Mutating a minibinder against a winged helix-turn-helix regulator

The target was a winged helix-turn-helix transcriptional regulator from the Terrabacteria group, or possibly one domain of it: MDPDRASDGWSVLADATRRAIVARLAEGPQAVGQLAAELPVSRSAVSQHLKILKDAGLVSEHAVGTRRIYRLNPTAVAALRDQLDTFWQRAMALYAS

The starting design was an 84-residue minibinder: MEEELRRLERMKEEAKRAKGKEAFRLARKAFKYGTDLLYKMIEERESNPGYDESDKEIFIRIIEQVLEVLVQVKELGEKLAKEQ

Backbone model:
């Protein structure tokens, strides 16, 4: 993931609905209809959030018949984890008193 | 599990109300509590073939809270770095 690219994955996760989507995708791949049935937003809103997550590299889509299935992108998740570890070590140095 | 979720939510809200280094310290504690809880639940799910769907929703909610705290920790850290 490129930090300059989408205000990075951290910026897109500032939105509560996108966090809810990511949390549900952590349980496994899901279609838009499945996510919309479980969230207090419209199917259209879910699709818009998924496009933002996809453009940021956090999710990928795969067509299965007429359905689009979304899943977390393992490479992007690993990149976020690495950025967090680096950030955490810097933050700990600031507050290591 | 609902008690643990409520505790995590309280820790998160406490961090939001605090300022400066204290907000960062509290957010860090909430993050550690949440991730420790997630690891424990993952172990329980892997060792329990009768995984309950109702526990799935609580697990998802805990993930949501951990993600929110993670973003909060990053934003607080960046704010404090700018003040240096």
């Amino acid at each position: 993931m490129d930090p300059d690219r989408a205000s990075d994955g951290w910026s897109v996760l500032a939105d509560a609905t996108r966090r809810a989507i990511v949390a549900r995708l952590a349980e496994g791949p899901q279609a838009v209809g499945q996510l919309a049935a479980e969230l207090p937003v419209s199917r259209s809103a879910v699709s818009q959030h998924l496009k933002i997550l996809k453009d940021a590299g956090l999710v990928s889509e795969h067509a299965v018949g007429t359905r689009r299935i979304y899943r977390l992108n393992p490479t992007a998740v690993a990149a976020l984890r690495d950025q967090l570890d680096t950030f955490w070590q810097r933050a700990m140095a600031l507050y290591a008193s | 599990m609902e008690e643990e979720l409520r505790r995590l939510e309280r820790m998160k809200e406490e961090a939001k109300r605090a300022k400066g280094k204290e907000a960062f310290r509290l957010a860090r504690k909430a993050f550690k509590y949440g991730t420790d809880l997630l690891y424990k639940m993952i172990e329980e799910r892997e060792s329990n073939p009768g995984y309950d769907e109702s526990d799935k929703e609580i697990f998802i909610r805990i993930i949501e809270q951990v993600l929110e705290v993670l973003v909060q920790v990053k934003e607080l850290g960046e704010k404090l770095a700018k003040e240096q």

The site was mostly helical. The binder's third helix lay along the target's Ala20, Val22 and Ala23, a nonpolar strip bordered by Arg19, Arg24 and Glu27. Its second and third helices also met a largely aromatic target patch of Trp10, Leu84, Phe87, Trp88, Met92 and Tyr95.

None of these binders was made or tested, so structures and binding effects alike are predictions. Each variant was built on the best design so far, called the template, and mutations always refer to the binder.

The short version for Phe59Ala, Glu68Leu, Glu75Asp and Gly77Lys together: much worse predicted binding. Binder Phe59 had rested on target Glu27, and Glu68 had formed a salt bridge with target Arg19. Gly77 had only grazed target Phe87, while Glu75 had no steady partner. The variant could not be placed reliably on the target, leaving the cause unclear.

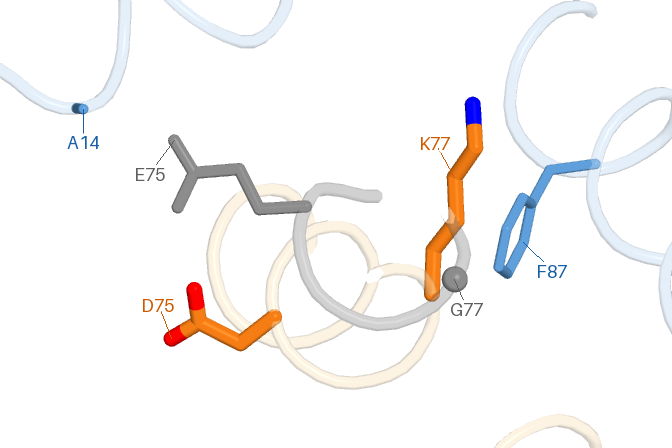
Gly77Lys and Glu75Asp, with old side chains in gray, new ones in orange, and target Ala14 and Phe87 in blue. Dashes in these pictures mark polar contacts in a single prediction; the text counts only contacts that most of the models share.

Against the template, Arg28Ile, Ile63Tyr, Val71Trp and Lys74Met were predicted to make a far poorer binder. No dependable binding position emerged. Binder Arg28 had lain against target Trp88 and Met92, and Lys74 against target Trp10. Ile63 had met target Ala23, and Val71 target Leu13 and Ala14, snug spots where large rings may not have fitted.

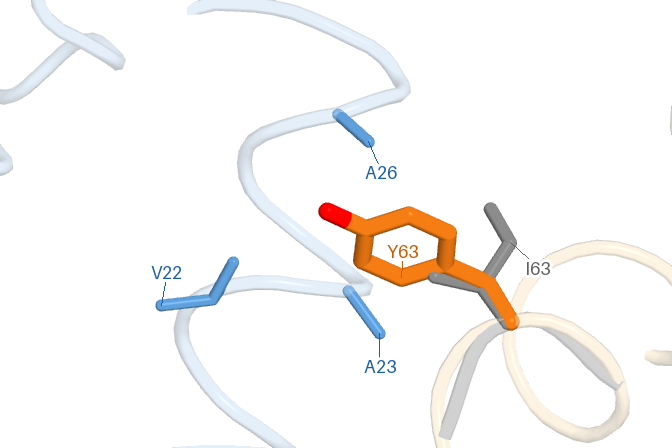
Ile63Tyr, laid onto the template's pose beside target Val22, Ala23 and Ala26.

The expected effect on affinity of Phe24Tyr, Lys56Gly, Glu64Phe and Leu70Phe was strongly detrimental. The original side chains had touched, respectively, the target's Ala91, Glu27, Ala20, and Trp10 with Leu84. Added bulk or a helix-loosening glycine could have been responsible, but there was no trustworthy complex to inspect.

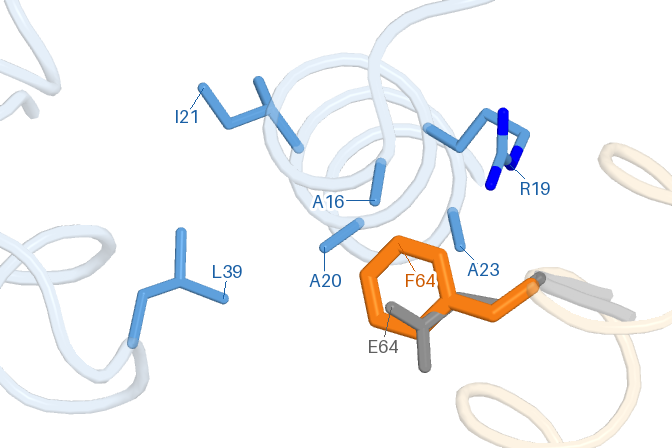
Glu64Phe, superimposed on the template's pose near target Ala16, Arg19, Ala20 and Ala23.

For Glu68Leu alone, the prediction, in short, was much better binding. The binder gave up its salt bridge to target Arg19 but still packed against that residue. Arginine has a hydrocarbon stalk below its charged tip, and leucine may have covered it without the cost of burying a carboxylate. Elsewhere, binder Phe24, Phe31 and Leu38 gained contacts with target Trp88, Trp10 and Val77, respectively, while binder Leu70 and Val73 lost some packing. This became the template, with a mutation whose value had been hidden in the first variant.

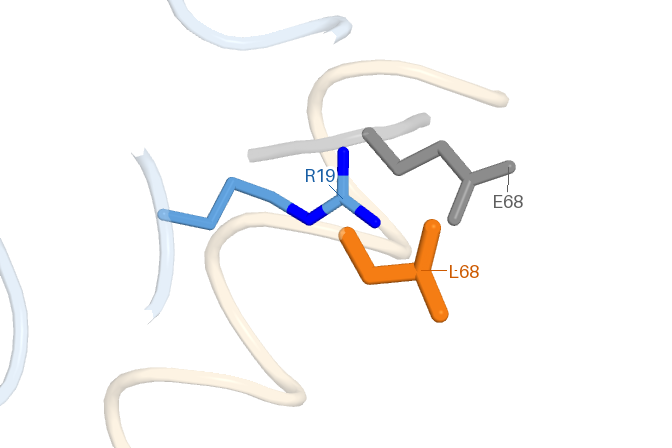
Glu68Leu beside target Arg19.

Compared with this new template, Phe24Val, Phe59Pro, Ile60Ala and Glu64Gln were predicted to bind far more weakly. Val24 no longer reached target Trp88, and Pro59 lost target Ala26 and scarcely met Glu27. Binder Ala60 and Gln64 kept their partners, but Arg45 lost its salt bridge to target Glu27. Proline within the third helix plausibly disturbed that region.

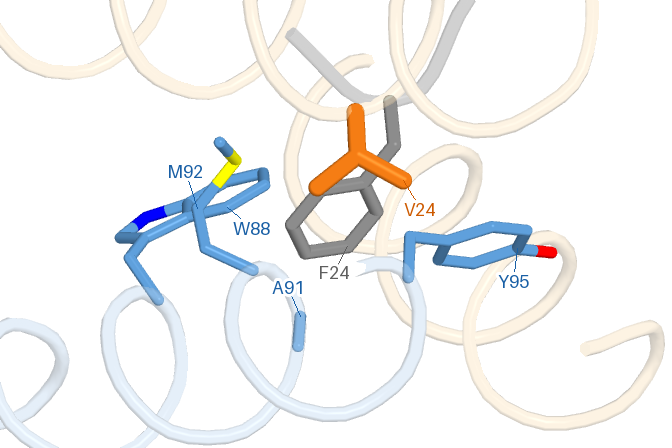
Phe24Val among target Trp88, Ala91, Met92 and Tyr95.

From Glu53Pro, no real effect on affinity was expected. Neither side chain held a steady target contact, and proline is often tolerated near the start of a helix, as it was positioned here. The template stayed as it was.

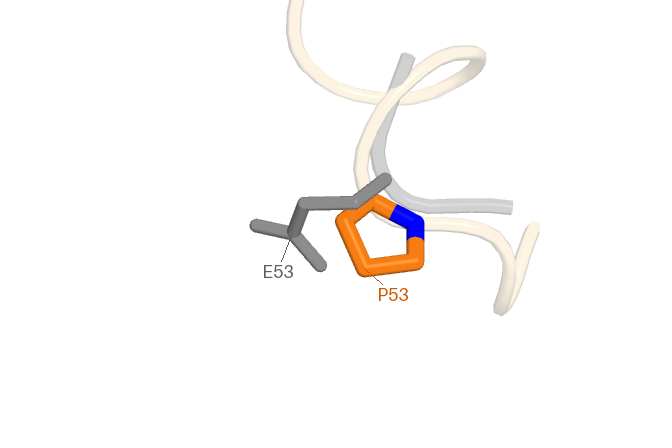
Glu53Pro, with no target residue close enough to draw.

In short, Thr35Lys, Glu57Asp, Glu64Phe and Gln84Met were expected to make binding much worse. The binder sat differently, with Phe64 against target Val22, Leu58, Leu72, Ala76 and Leu80 instead of Arg19 and Ala20, and Lys35 against target Trp88. Asp57 lost the salt bridge to target Arg24, and Met84 left target Tyr95. The new ring may have favored another hydrophobic patch at the original interface's expense.

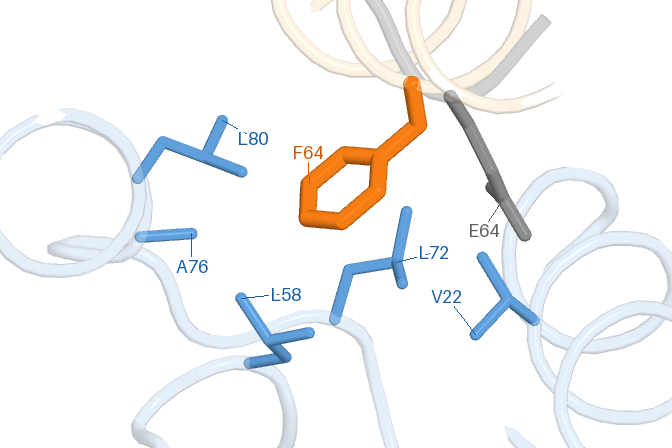
Glu64Phe near target Val22, Leu58, Leu72, Ala76 and Leu80, with the old binder laid onto the new pose.

Against the template, Lys21Leu, Thr35Leu, Gly77Met and Gln84His were predicted to give a better binder. Where Thr35 had only brushed target Trp10 and Arg81, leucine packed against both and against target Leu84. Met77 likewise turned glancing contact with target Phe87 and Trp88 into packing. Position 21 moved from target Tyr95 to Met92, while His84 stayed on target Tyr95. Fuller coverage of the aromatic patch probably helped, though no mutation was isolated. All four were carried forward.

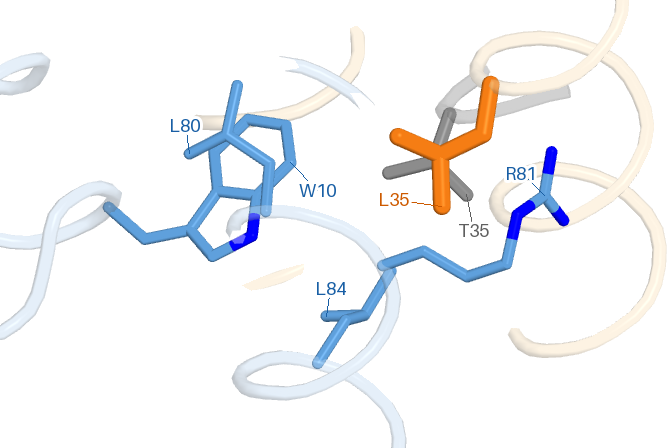
Thr35Leu with target Trp10, Leu80, Arg81 and Leu84.

The modelled effect of Arg28Val, Ile42Tyr, Phe59Lys and Leu80Val on affinity was severely detrimental. Positions 42 and 59 both lost target Ala26, and Lys59 hardly reached target Glu27 despite its complementary charge. Val28 kept target Trp88, and Val80 remained marginal at target Tyr95. Uncovering the target's Ala26 may have contributed, as may a lost salt bridge between binder Asp36 and target Arg81.

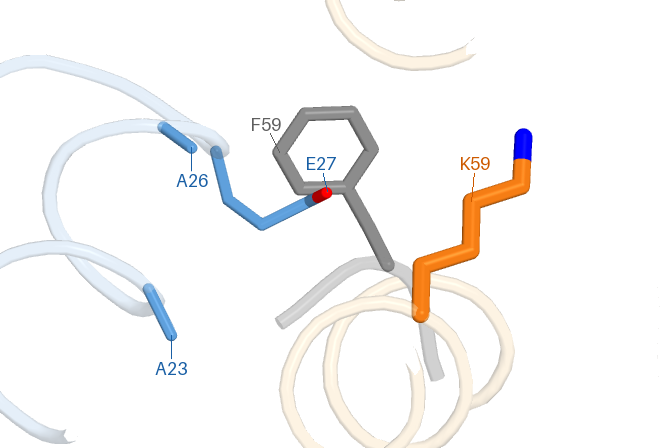
Phe59Lys near target Ala23, Ala26 and Glu27.

The short version for Leu70Gly: much weaker binding was predicted. Leucine had packed against target Trp10, whereas glycine only skimmed it. The binder shifted, and its Leu35 lost target Trp10 and Leu84. The leucine probably braced this part of the interface, and glycine may also have made the third helix less stable.

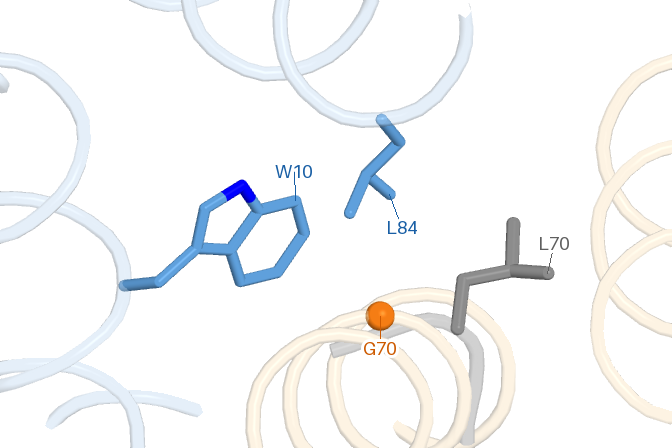
Leu70Gly by target Trp10 and Leu84, with the old binder overlaid on the new pose.

Relative to the template, Phe31Gly, Lys32Asp, Glu53Pro and His84Gln were predicted to improve the binder. Lys32 had lacked a steady partner, but aspartate formed a salt bridge with target Arg81. Gly31 gave up target Leu84, which binder Arg28 now reached, and binder Phe24 gained target Phe87. Pro53 still had no partner, and the restored Gln84 kept target Tyr95. The charge reversal is an attractive explanation, although removing the ring could also have let the second helix settle. The whole set entered the template.

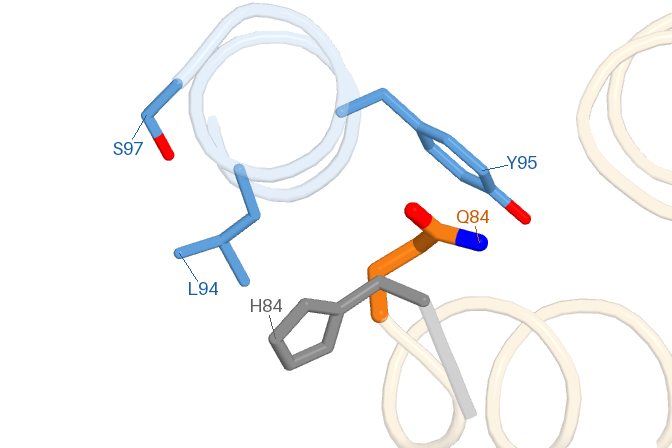
His84Gln beside target Leu94, Tyr95 and Ser97.

For Ile63Glu, the expected effect on affinity was a large loss. Isoleucine had covered target Ala23, and with glutamate no reliable arrangement was found. An alanine methyl group offers nothing to compensate for taking a charge out of water, so this spot probably needed a nonpolar partner.

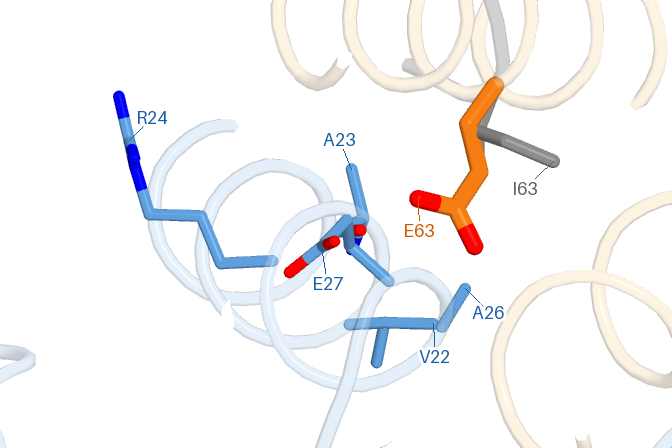
Ile63Glu, laid onto the template's pose by target Val22, Ala23, Arg24, Ala26 and Glu27.

Put briefly, Phe24Tyr, Arg28Val, Glu57Asp and Glu64Lys meant far worse predicted binding. Phe24 had nestled among target Phe87, Trp88, Ala91, Met92 and Tyr95, and Glu64 had rested on target Ala20. Binder Arg28 and Glu57 had made salt bridges with target Asp85 and Arg24. A buried hydroxyl or broken charge pairs might explain the result, but the variant's placement was too uncertain to tell.

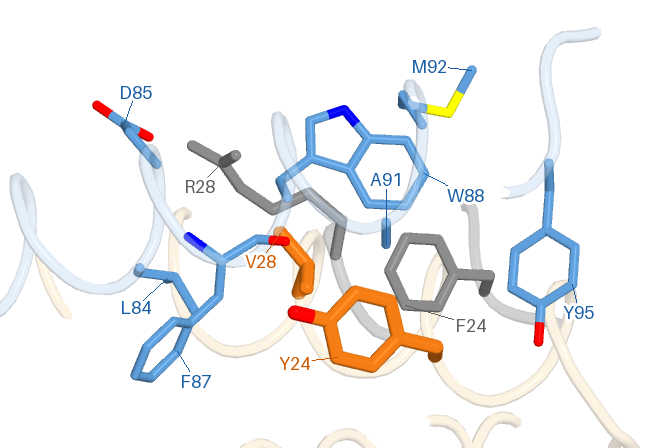
Phe24Tyr and Arg28Val with target Asp85, Phe87, Trp88, Met92 and Tyr95.

Against the template, Arg25Leu was predicted to leave binding essentially unchanged. Both side chains lay against target Trp88, suggesting that this contact did not depend on charge. The mutation was not kept.

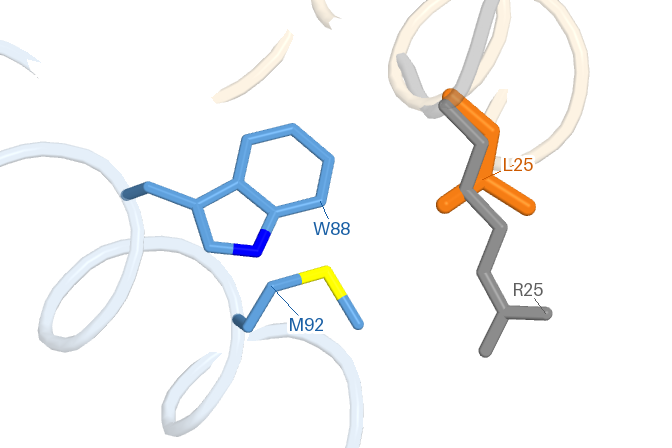
Arg25Leu near target Trp88 and Met92.

The computed effect of Arg28Lys, Asp32Glu, Leu35Phe and Glu57Phe on affinity was detrimental. Lys28 preserved the salt bridge to target Asp85 but lost target Leu84, which binder Phe35 picked up. Glu32 only grazed target Arg81, and Phe57 lost the pairing with target Arg24. The extra packing apparently did not repay the missing salt bridges.

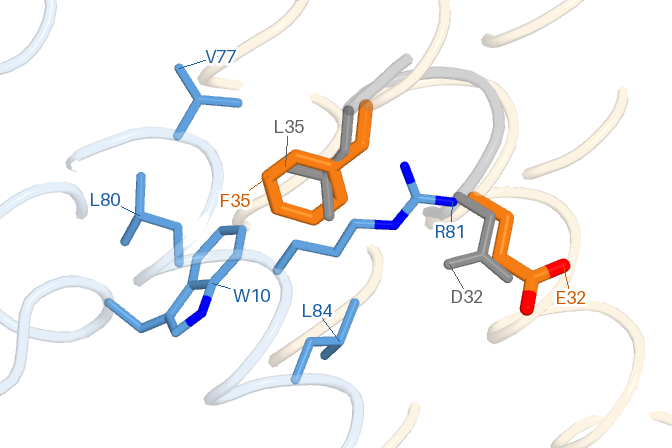
Leu35Phe and Asp32Glu with target Trp10, Val77, Leu80, Arg81 and Leu84.

The short version for Tyr39Glu, Phe59Ile, Glu75Asp and Glu78Leu: far weaker binding was expected. Glu39 kept target Val77 and gained a salt bridge to target Arg81, but binder Asp32 lost its own, so one pairing seemingly replaced another. Meanwhile, Ile59 withdrew from target Ala26 and mostly from Glu27, Leu78 left target Phe87, and Asp75 lost a faint touch on target Ala14.

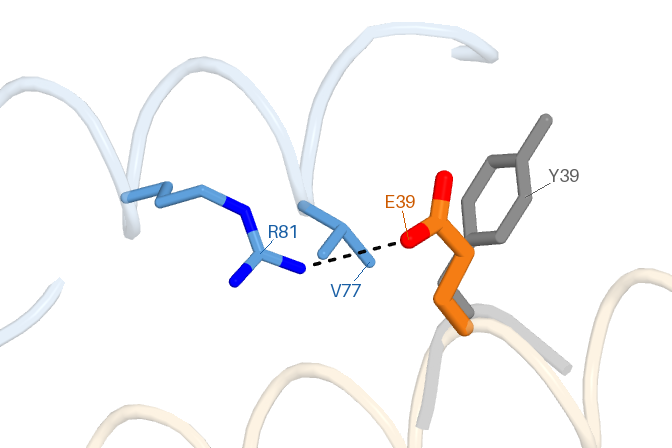
Tyr39Glu beside target Val77 and Arg81.

Set against the template, Glu78Gln was predicted to bind about equally well. The similarly shaped glutamine kept the contact with target Phe87, so the charge seemed dispensable. The template retained glutamate.

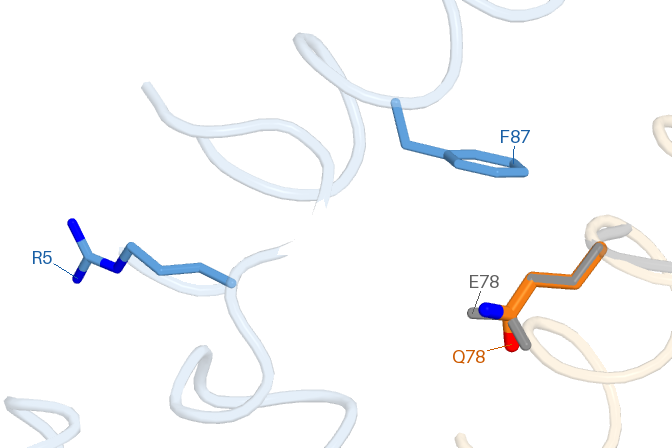
Glu78Gln with target Arg5 and Phe87.

The expected effect of Arg28Gln, Leu38Val, Phe59Tyr and Leu68Gln on affinity was very harmful. Gln28 lost target Leu84 and the salt bridge to Asp85, the shorter Val38 lost target Val77, and Tyr59 lost target Ala26. Gln68 made only slight contact with target Arg19, consistent with a preference for nonpolar packing there, though any of these losses could have mattered.

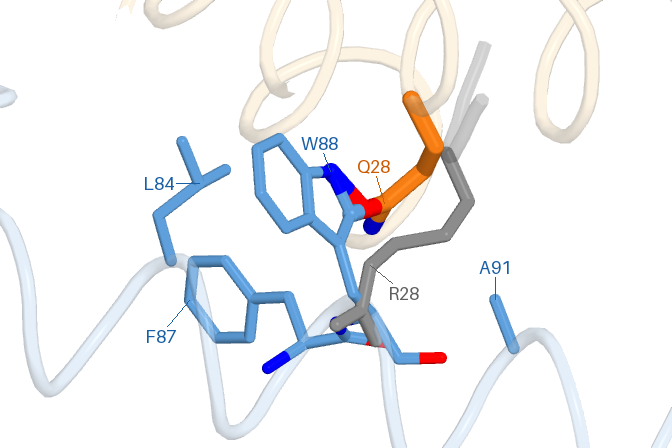
Arg28Gln near target Leu84, Phe87, Trp88 and Ala91, with the old binder laid onto the new pose.

For Leu35Asp, the short answer was worse predicted binding. Leucine had touched target Trp10, Val77, Leu80 and Arg81, and aspartate kept only the arginine, without forming a salt bridge. Binder Asp32 also lost its bridge to that residue. Despite the nearby positive charge, this position seemed to face a hydrophobic pocket.

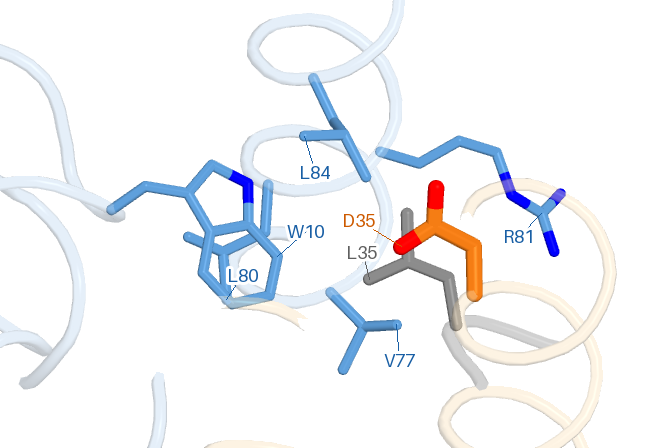
Leu35Asp among target Trp10, Val77, Leu80, Arg81 and Leu84.

The best design carried Lys21Leu, Phe31Gly, Lys32Asp, Thr35Leu, Glu53Pro, Glu68Leu and Gly77Met. Its interface was modelled with confidence, and it was predicted to bind far better than the start: MEEELRRLERMKEEAKRAKGLEAFRLARKAGDYGLDLLYKMIEERESNPGYDPSDKEIFIRIIEQVLLVLVQVKELMEKLAKEQ

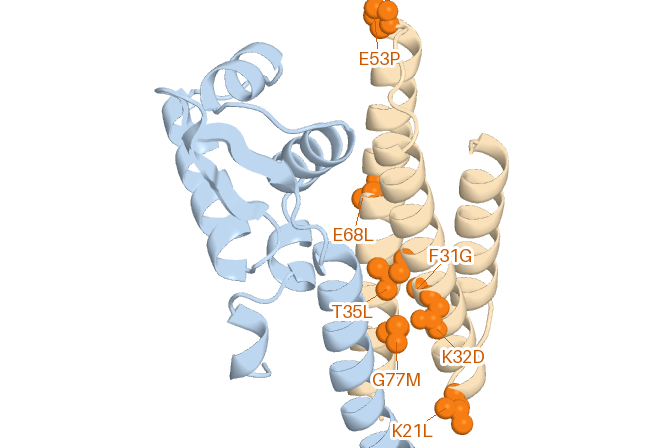
The final complex, with the target in pale blue, the binder in pale orange and side chains that differ from the start as orange spheres.

The predictions favored a broad nonpolar face across two binder helices. Single mutations gave the clearest evidence, supporting Ile63 over target Ala23, Leu68 along target Arg19, Leu70 on target Trp10, and Leu35 among target Trp10, Val77 and Leu80. Combined mutations suggested, less firmly, Phe24 and Met77 against target Phe87 and Trp88, and Phe59 over target Ala26 and Glu27.

Around that face, the favored design paired binder Arg28 with target Asp85, Asp32 and Asp36 with target Arg81, Arg45 with target Glu27, and Glu57 with target Arg24. Binder positions 25, 53 and 78 each tolerated a mutation that removed their charge. The predictions argued against acidic side chains at 35, 63 and 68, against glycine at 70 and, more tentatively, against large rings at 63, 64 and 71. Even beside a target arginine, they favored leucine wherever the position offered close packing.